Biochemist: The target is a bacterial type II toxin-antitoxin system RelE/ParE family toxin: MPLLPIEFLPDAIAEAREAHQWYAQRSESAAERFMDELDVAIEAIQRSPERMAAYLHGTQRYLLKRFPYVIVFRVTGELIQVIAVAHGRQRPGYWQRRAK

The starting antibody Fv is: VH: QVQLVQSGAEVKKPGSSVKVSCKASGGSLKHSVVGWVRQAPGQGLEWVGSVAISSGTTNYARKFQGRVTITADKSSNIAYMELTSLRFEDTAVYYCARGHGYGILQELSGVQPALNVWGQGTTVTVSS VL: QSALTQPPSASGSPGQSVTISCTGTYNDVGDLDYVSWYQQHAGKVPKLMIFEVSKRPSGVPDRFSGSKSGNTASLTVSGLQAEDEADYYCSSSIISTKERVFGGGTKLTVL

The two are predicted to dock like this:
Amino acid sequence: MPLLPIEFLPDAIAEAREAHQWYAQRSESAAERFMDELDVAIEAIQRSPERMAAYLHGTQRYLLKRFPYVIVFRVTGELIQVIAVAHGRQRPGYWQRRAK
Amino acid sequence: QVQLVQSGAEVKKPGSSVKVSCKASGGSLKHSVVGWVRQAPGQGLEWVGSVAISSGTTNYARKFQGRVTITADKSSNIAYMELTSLRFEDTAVYYCARGHGYGILQELSGVQPALNVWGQGTTVTVSS
Amino acid sequence: QSALTQPPSASGSPGQSVTISCTGTYNDVGDLDYVSWYQQHAGKVPKLMIFEVSKRPSGVPDRFSGSKSGNTASLTVSGLQAEDEADYYCSSSIISTKERVFGGGTKLTVL
């Protein structure tokens, strides 16, 4: 069962970092749970990327269950590329320029 | 709040090794990076290396490469630093410190997180 | 020799502002986007005051601020108080080597 390699665009890393920092300054336990869900999401995407819902501009998405974030990614050949870790209040598709 | 408690002071002879422990309480180190920073008497802070707890991935300052081993036991919430072939100039207070490592993101980014929680320090004295 | 250069000392009178600089010494230290600042009182453990250039941890007074310009990061302490007398270290993450480096430290004296 080979897993495809995964990478995050720098902007996606920054978004995840900002989200985590926001929770960590308010609740260590919420920050821990956010990172746990992010780890689960990454594993799920790597294991079965084809099962994830289609999204805008040829991407796919994974919705976090307890946090208002969506992981936006695309599969390019043999690589999974995470384009955004988007908060639900962000304008849909704001990350479109990153998908090049 | 997470607190870091380190093992006690050590007196060692040149050529020997030392292993310092760092145990977290009041929270998990699971998504943390534990860094080791030393301070020789009257001197500044010097980064020794780090371990990302979830993955076990380590990074060492070039100066210590080959002499330092940093490990973690994430189930017991303990990180360790072992320094071998001790020299007189290794006499210092050794701090462990924690940063939010962002789990898998720390590995992907290569960024060392800022160190927001510090242990009390462990004095290591190298003398004959 | 540290890759981050700080002045060895700085001073100011109560109520004034003091700025401490931290300059990268080689071109790929442009990782100053990840500069953090640590305060250390004599005999105490270091404390994080600023991270990622300008962000303040919860509990750090807003009179501590950080910025950068080019390859120089700055810590500004406004409304200087006696308890601000301490050593201050800048530190950065070096992405290319995945290391952390500290500046040599600045002793801040409140006159």

Structural biologist: Every structure and binding outcome here comes from computation rather than measurement.

Biochemist: Numbering each chain sequentially, with H: for heavy, L: for light and no prefix for the target, would H:Tyr102→Glu + H:Leu105→Lys bind more weakly than the start, or more strongly?

Structural biologist: Far more weakly, by prediction. In CDR-H3, H:Tyr102 rests against Arg17, His20 and Met35, and H:Leu105 against Phe8. The variant has no reliable pose, but charges plausibly suit these partly greasy surfaces poorly. The start remains our reference, the best design so far.

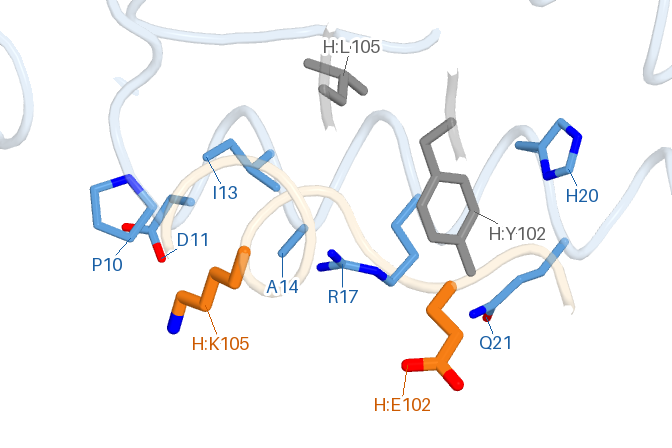
H:Tyr102→Glu + H:Leu105→Lys overlaid on the earlier pose near Ile13, Arg17 and His20, with old side chains gray, new ones orange and target residues blue. These views use one predicted model apiece and draw its polar contacts as dashes; the text follows the consensus of the predictions, so the two can differ.

Biochemist: Would H:Arg98→Thr + L:Lys55→His + L:Pro57→Thr leave binding unaffected?

Structural biologist: No, predicted binding drops. H:Arg98 in CDR-H3 forms a salt bridge with Glu28, while in CDR-L2, L:Lys55 hydrogen-bonds to Gln21 and L:Pro57 grazes Gln25. The new pose is uncertain, though threonine cannot supply arginine's charge or reach.

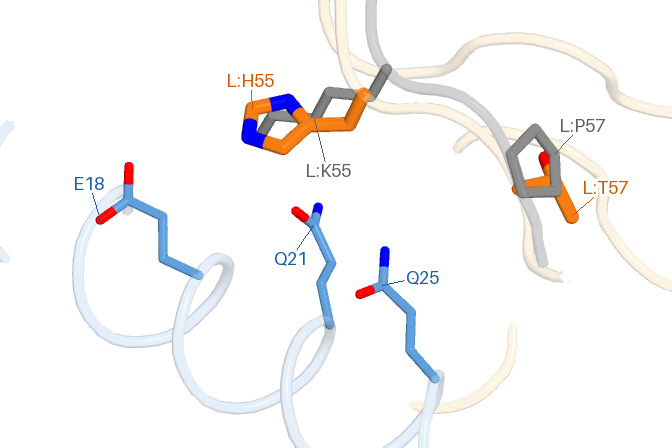
L:Lys55→His + L:Pro57→Thr beside Glu18, Gln21 and Gln25.

Biochemist: What's the effect of H:Lys30→Ile + H:Arg98→Ser + L:Glu52→Ser?

Structural biologist: Strongly negative in the model, with no dependable pose. These substitutions remove the charges that pair H:Lys30 in CDR-H1 with Asp36, H:Arg98 with Glu28, and L:Glu52 in CDR-L2 with Arg17. Charge complementarity probably helps position the antibody.

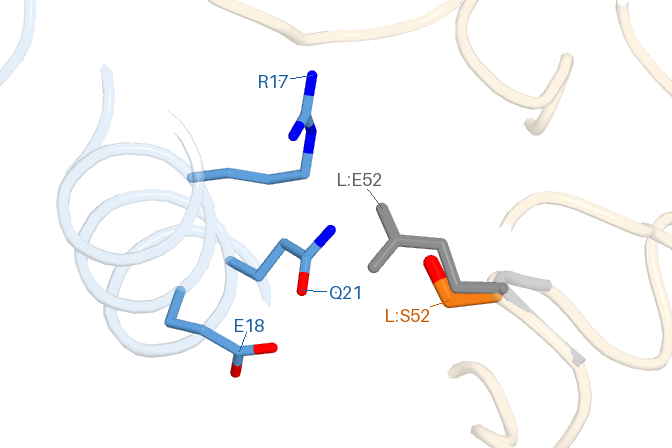
L:Glu52→Ser overlaid on the earlier pose near Arg17, Glu18 and Gln21.

Biochemist: Is H:Ser54→Arg + H:His100→Phe + L:Thr97→Val weaker or stronger?

Structural biologist: Much stronger, the model says, and it becomes the reference. Position H:54 in CDR-H2 goes from no stable contact to a salt bridge with Asp39. In CDR-H3, histidine lay against His20, whereas phenylalanine covers Gln21 and Ala24. L:97 in CDR-L3 stays off the target. Either the charge pair or the nonpolar ring could outweigh the packing that H:Leu105 loses at Phe8 and L:Phe51 at Gln21.

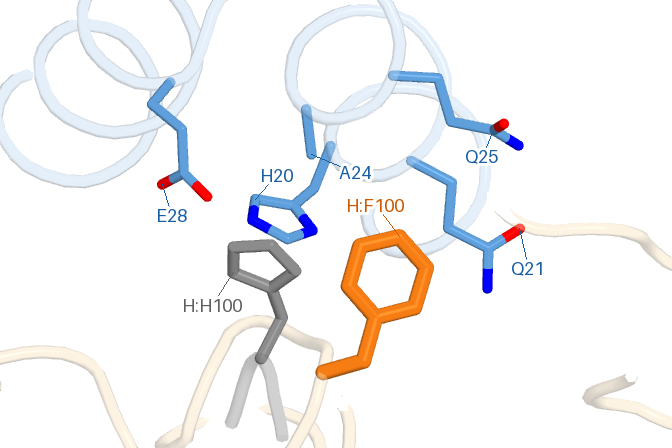
H:His100→Phe among His20, Gln21, Ala24 and Gln25.

Biochemist: Does binding stay the same with H:Arg54→Leu + H:Gly101→Leu + H:Ser109→Leu?

Structural biologist: No, it is predicted to fall sharply, and the pose is unresolved. Leucine cannot pair with Asp39. It also adds bulk in CDR-H3, where H:Gly101 skims His20 and Met35 and H:Ser109 meets Ile13, so crowding may contribute.

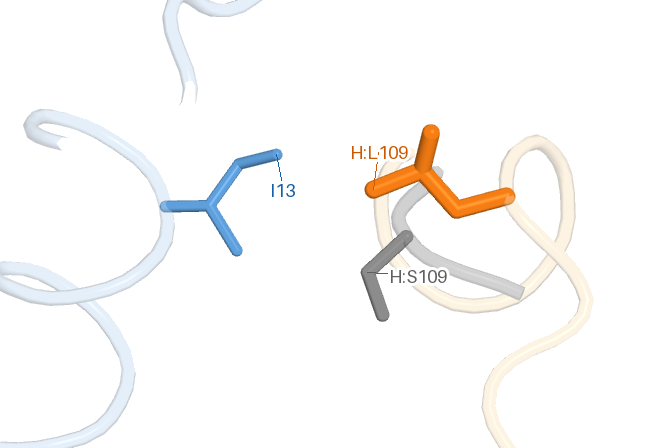
H:Ser109→Leu next to Ile13.

Biochemist: What does H:Phe100→Val + H:Leu108→Glu + L:Tyr34→Arg do?

Structural biologist: Negative, as modelled. Valine gives up the ring's packing on Gln21 and Ala24 and only brushes His20. Glutamate at H:108 in CDR-H3 still meets Phe8, but brings charge to a hydrophobic partner. In CDR-L1, arginine replaces a glancing contact with Arg17 by a like charge. Any of these could cost more than H:Ile104 and H:Leu105 gain at Phe8.

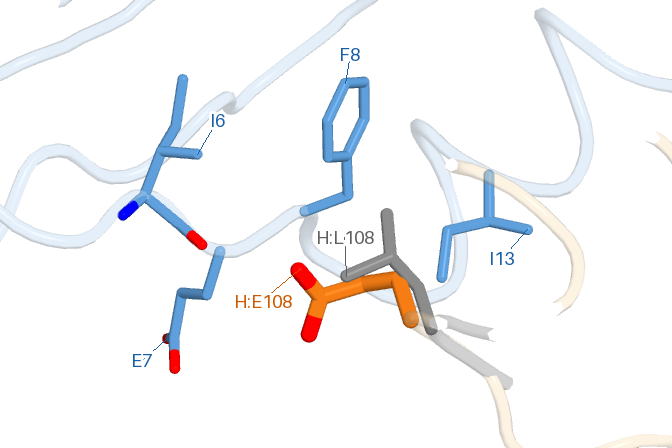
H:Leu108→Glu near Phe8 and Ile13.

Biochemist: Would H:Arg54→Lys + H:Gln106→Asp weaken or strengthen binding?

Structural biologist: Strengthen it, by prediction, so both are carried forward. Lysine keeps the salt bridge to Asp39. Aspartate in CDR-H3 pairs with Arg17, where glutamine had no lasting contact, and the framework residue L:Phe51 returns to Gln21. The added charge pair is a tempting explanation, but this round doesn't isolate it.

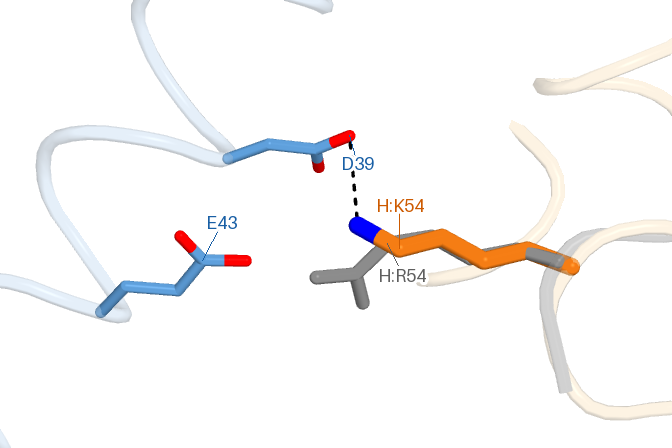
H:Arg54→Lys near Asp39 and Glu43.

Biochemist: Is it true that H:Leu108→Met + L:Ser58→Asp would leave binding unaffected?

Structural biologist: Yes, essentially unaffected in the prediction, and we keep the reference. Methionine, also hydrophobic, takes leucine's place on Phe8. L:58 in CDR-L2 retains its hydrogen bond to Gln25, which runs through the backbone and needs no particular side chain. H:Tyr102 loses packing on Asp39 without evident cost.

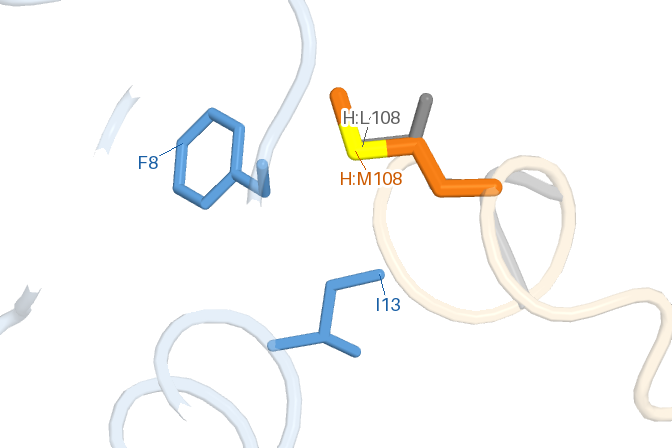
H:Leu108→Met beside Phe8 and Ile13.

Biochemist: What's the effect of H:Arg98→His + H:Leu105→Pro + L:Lys55→Ser?

Structural biologist: Very negative, computationally. In the reference, H:Arg98 pairs with Glu28, H:Leu105 lies on Ala16 and Arg17, and L:Lys55 engages Glu18 and Gln21. None of the replacements holds a contact. The antibody shifts, and H:His31 in CDR-H1 and H:Tyr102 lose hydrogen bonds. Shorter side chains presumably fall short, and proline may also distort the loop.

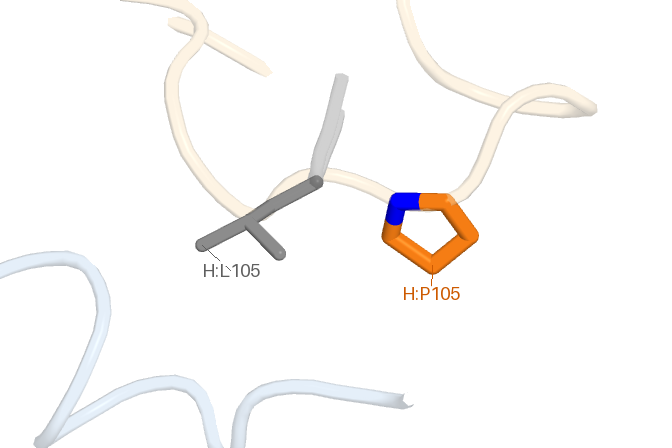
H:Leu105→Pro with the old binder overlaid on the new pose and no target residue near enough to draw.

Biochemist: Does H:Asp106→His + L:Tyr34→Asp bind more weakly or more strongly?

Structural biologist: Probably neither; the predictions are roughly equal and the reference stands. Histidine drops the salt bridge to Arg17, and the light-chain aspartate makes no steady contact where tyrosine grazed that arginine. H:Tyr102 also leaves His20, and L:Lys55 nears the like charge of Arg17. The H:Asp106 bridge thus looks dispensable, unless the new acid compensates from a distance.

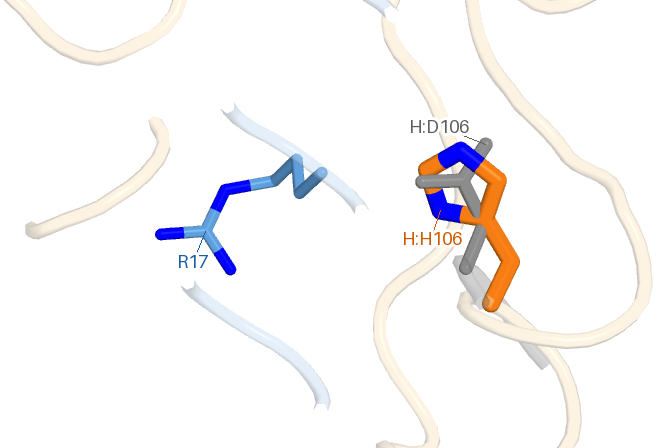
H:Asp106→His near Arg17.

Biochemist: Would binding be unchanged by H:His31→Lys + H:Phe100→Arg?

Structural biologist: No, a large drop is predicted. Lysine pairs with Asp36 and arginine with Glu32, but they replace histidine's packing and hydrogen bonds around Met35, Asp36 and Asp39, and phenylalanine's cover of Gln21, Ala24 and Gln25. The pose moves, separating H:Arg98 from Glu28 and H:Tyr102 from Leu38. New salt bridges apparently cannot repay the lost fit.

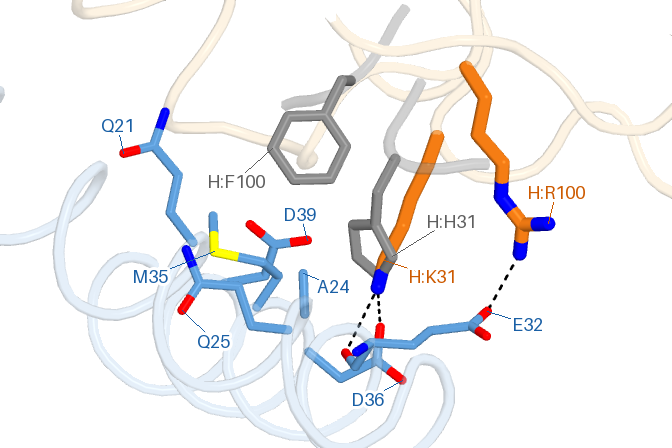
H:His31→Lys + H:Phe100→Arg near Ala24, Glu32, Met35 and Asp36.

Biochemist: What does H:Tyr102→Arg + L:Phe51→Asn + L:Ser58→Asp do to binding?

Structural biologist: The computed effect is negative. Tyrosine fits among His20, Met35, Leu38 and Asp39, hydrogen-bonding to the Met35 backbone and to Asp39. Arginine instead bonds to His20 and lies against Arg17, which probably repels it. Both light-chain positions lose their contacts, with Gln21 and Gln25, and the bridge from H:Arg98 to Glu28 breaks.

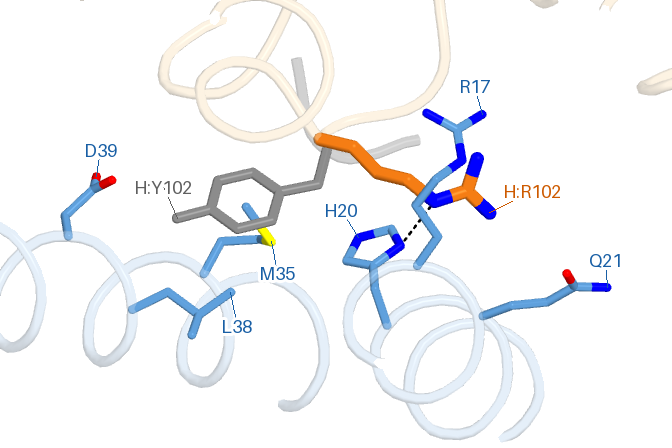
H:Tyr102→Arg among Arg17, His20, Met35 and Asp39.

Biochemist: Is H:Tyr102→Arg + H:Ser109→Asn weaker or stronger than the reference?

Structural biologist: Far weaker, according to the model. Arginine again trades tyrosine's hydrogen bonds for a place beside Arg17, and H:Asp106 loses its bridge there. Asparagine still touches Ile13, as serine did. The shared substitution makes tyrosine's loss the main suspect, though these contacts don't explain why this drop is larger.

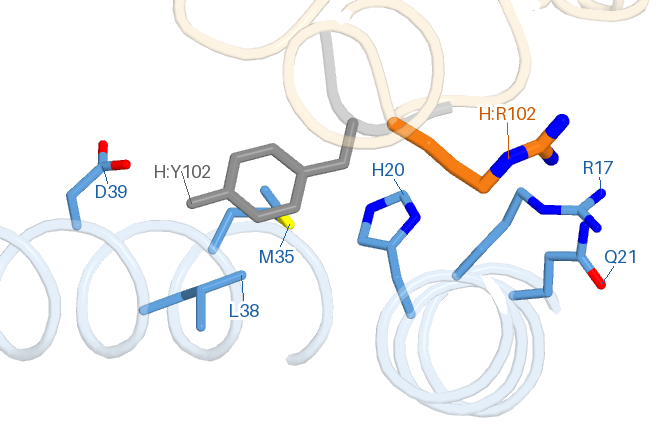
H:Tyr102→Arg with Arg17, His20, Leu38 and Asp39.

Biochemist: Would H:Ser28→Thr + H:Gly103→Asp leave binding as it is?

Structural biologist: No, predicted binding rises, and this becomes the reference. Threonine in CDR-H1 settles against Glu32, which serine only skimmed, perhaps thanks to its extra methyl group. Aspartate in CDR-H3 sits near the like charge of Asp39, where glycine had no stable contact. That looks unfavorable, so the contacts explain the gain only partly.

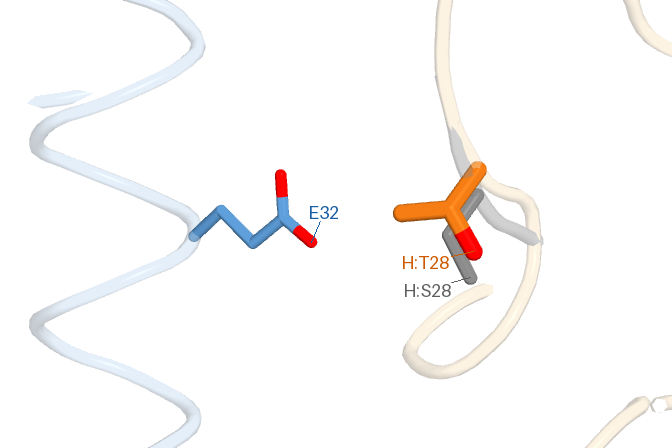
H:Ser28→Thr beside Glu32.

Biochemist: And the effect of H:Arg98→Asn + H:Leu105→His?

Structural biologist: Strongly negative, in the prediction. Asparagine loses Glu28, although the backbone of H:Val2 picks up a hydrogen bond there. Histidine keeps Arg17 but swaps Ala16 for Ile13, and H:Tyr102 loses Leu38 and its bonds to the target's backbone. The damage seems to spread through the loop.

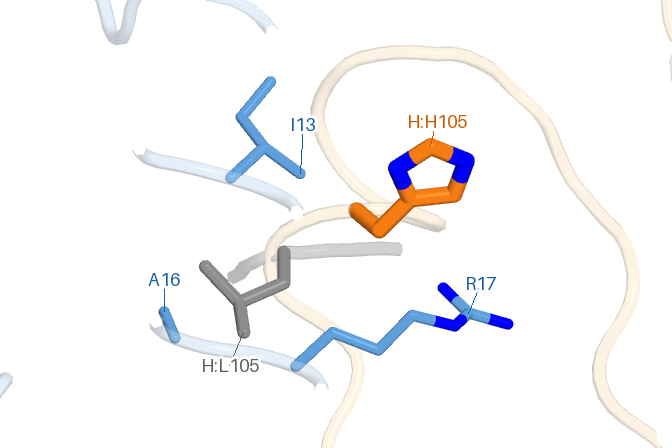
H:Leu105→His near Ile13, Ala16 and Arg17.

Biochemist: Would H:Thr28→Ile + H:Leu105→Asn bind more weakly or more strongly?

Structural biologist: Much more weakly, the model suggests. Isoleucine makes only slight contact with Glu32, and asparagine abandons Ala16 and Arg17 to graze Ile13. H:Tyr102 loses its bond to Met35, L:Lys55 its bridge to Glu18, and L:Arg56 its backbone bond to Gln25. A polar amide is probably a poor substitute for leucine's packing surface.

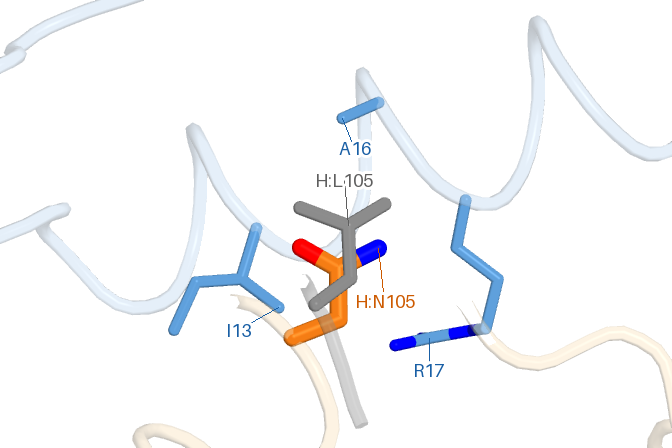
H:Leu105→Asn with Ile13, Ala16 and Arg17.

Biochemist: Is binding indifferent to H:Gly101→Leu + L:Pro57→Ala?

Structural biologist: No, it is expected to fall steeply. Leucine reaches Arg17, where glycine only skimmed His20 and Met35, but its neighbors suffer: H:Phe100 leaves Ala24 and Gln25, and H:Tyr102 loses its bond to Met35. Alanine gives up just a faint touch on Gln25. I infer that the loop needs glycine's small size or flexibility.

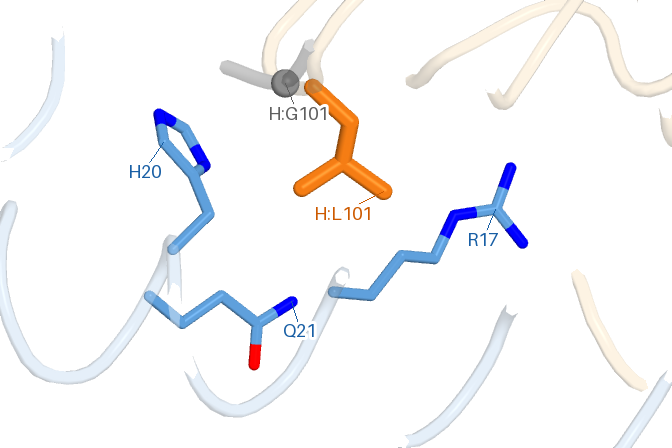
H:Gly101→Leu near Arg17, His20 and Gln21.

Biochemist: What's the effect of H:Leu105→Phe + L:Tyr34→Asn?

Structural biologist: Negative, as computed. Phenylalanine keeps leucine's Ala16 and Arg17 and adds Phe8, Ile13 and Leu38, yet H:Tyr102 comes off His20. Asparagine lacks tyrosine's marginal contact with Arg17. The bigger ring may disturb the loop's fit, though the contacts alone don't account for the drop.

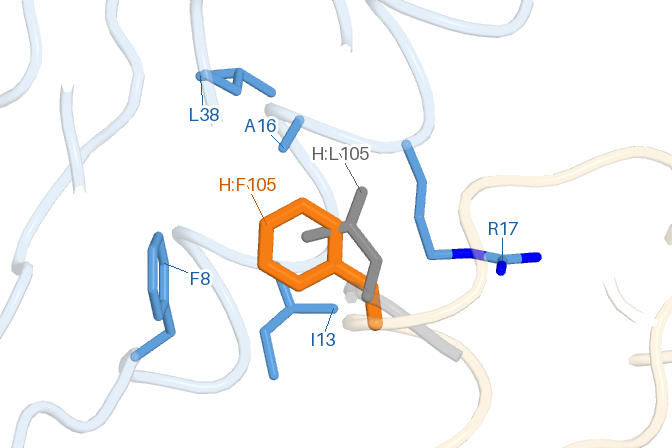
H:Leu105→Phe among Phe8, Ile13, Ala16, Arg17 and Leu38.

Biochemist: Which design comes out best overall?

Structural biologist: The one carrying H:Ser28→Thr + H:Ser54→Lys + H:His100→Phe + H:Gly103→Asp + H:Gln106→Asp + L:Thr97→Val. It is predicted to bind far better than the start, with a confidently modelled interface.

Its sequence is: VH: QVQLVQSGAEVKKPGSSVKVSCKASGGTLKHSVVGWVRQAPGQGLEWVGSVAIKSGTTNYARKFQGRVTITADKSSNIAYMELTSLRFEDTAVYYCARGFGYDILDELSGVQPALNVWGQGTTVTVSS VL: QSALTQPPSASGSPGQSVTISCTGTYNDVGDLDYVSWYQQHAGKVPKLMIFEVSKRPSGVPDRFSGSKSGNTASLTVSGLQAEDEADYYCSSSIISVKERVFGGGTKLTVL

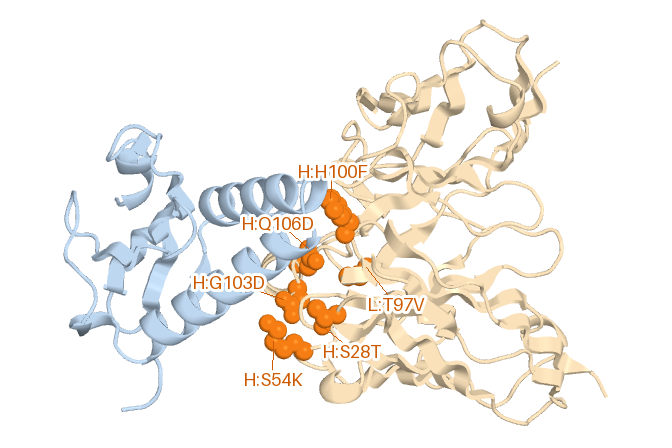
The whole final complex, with the target pale blue, the binder pale orange and side chains that differ from the start as orange spheres.

Biochemist: So what does this target want from a binder?

Structural biologist: The predictions favor a closely fitted CDR-H3 on a mostly helical face, though substitutions came in groups, so individual roles are inferred. That means an aromatic ring at H:100 over Ala24 and Gln25, glycine at H:101, and tyrosine at H:102 to pack and hydrogen-bond around Met35, Leu38 and Asp39. Aliphatic side chains suit H:Ile104 on Ile42, H:Leu105 on Ala16 and Arg17, and leucine or methionine at H:108 on the strand residue Phe8.

Around that core, they favor matched charges: H:Arg98 for Glu28, H:Lys30 for Asp36, lysine or arginine at H:54 for Asp39, L:Lys55 for Glu18 and L:Glu52 for Arg17. H:Thr28 and H:His31 add close contacts from CDR-H1.

Avoid shortening H:Arg98, enlarging H:Gly101, replacing H:Leu105, or putting charges at H:100 or H:102. Extra contacts tend not to help predicted binding when they unseat the residues that already fit.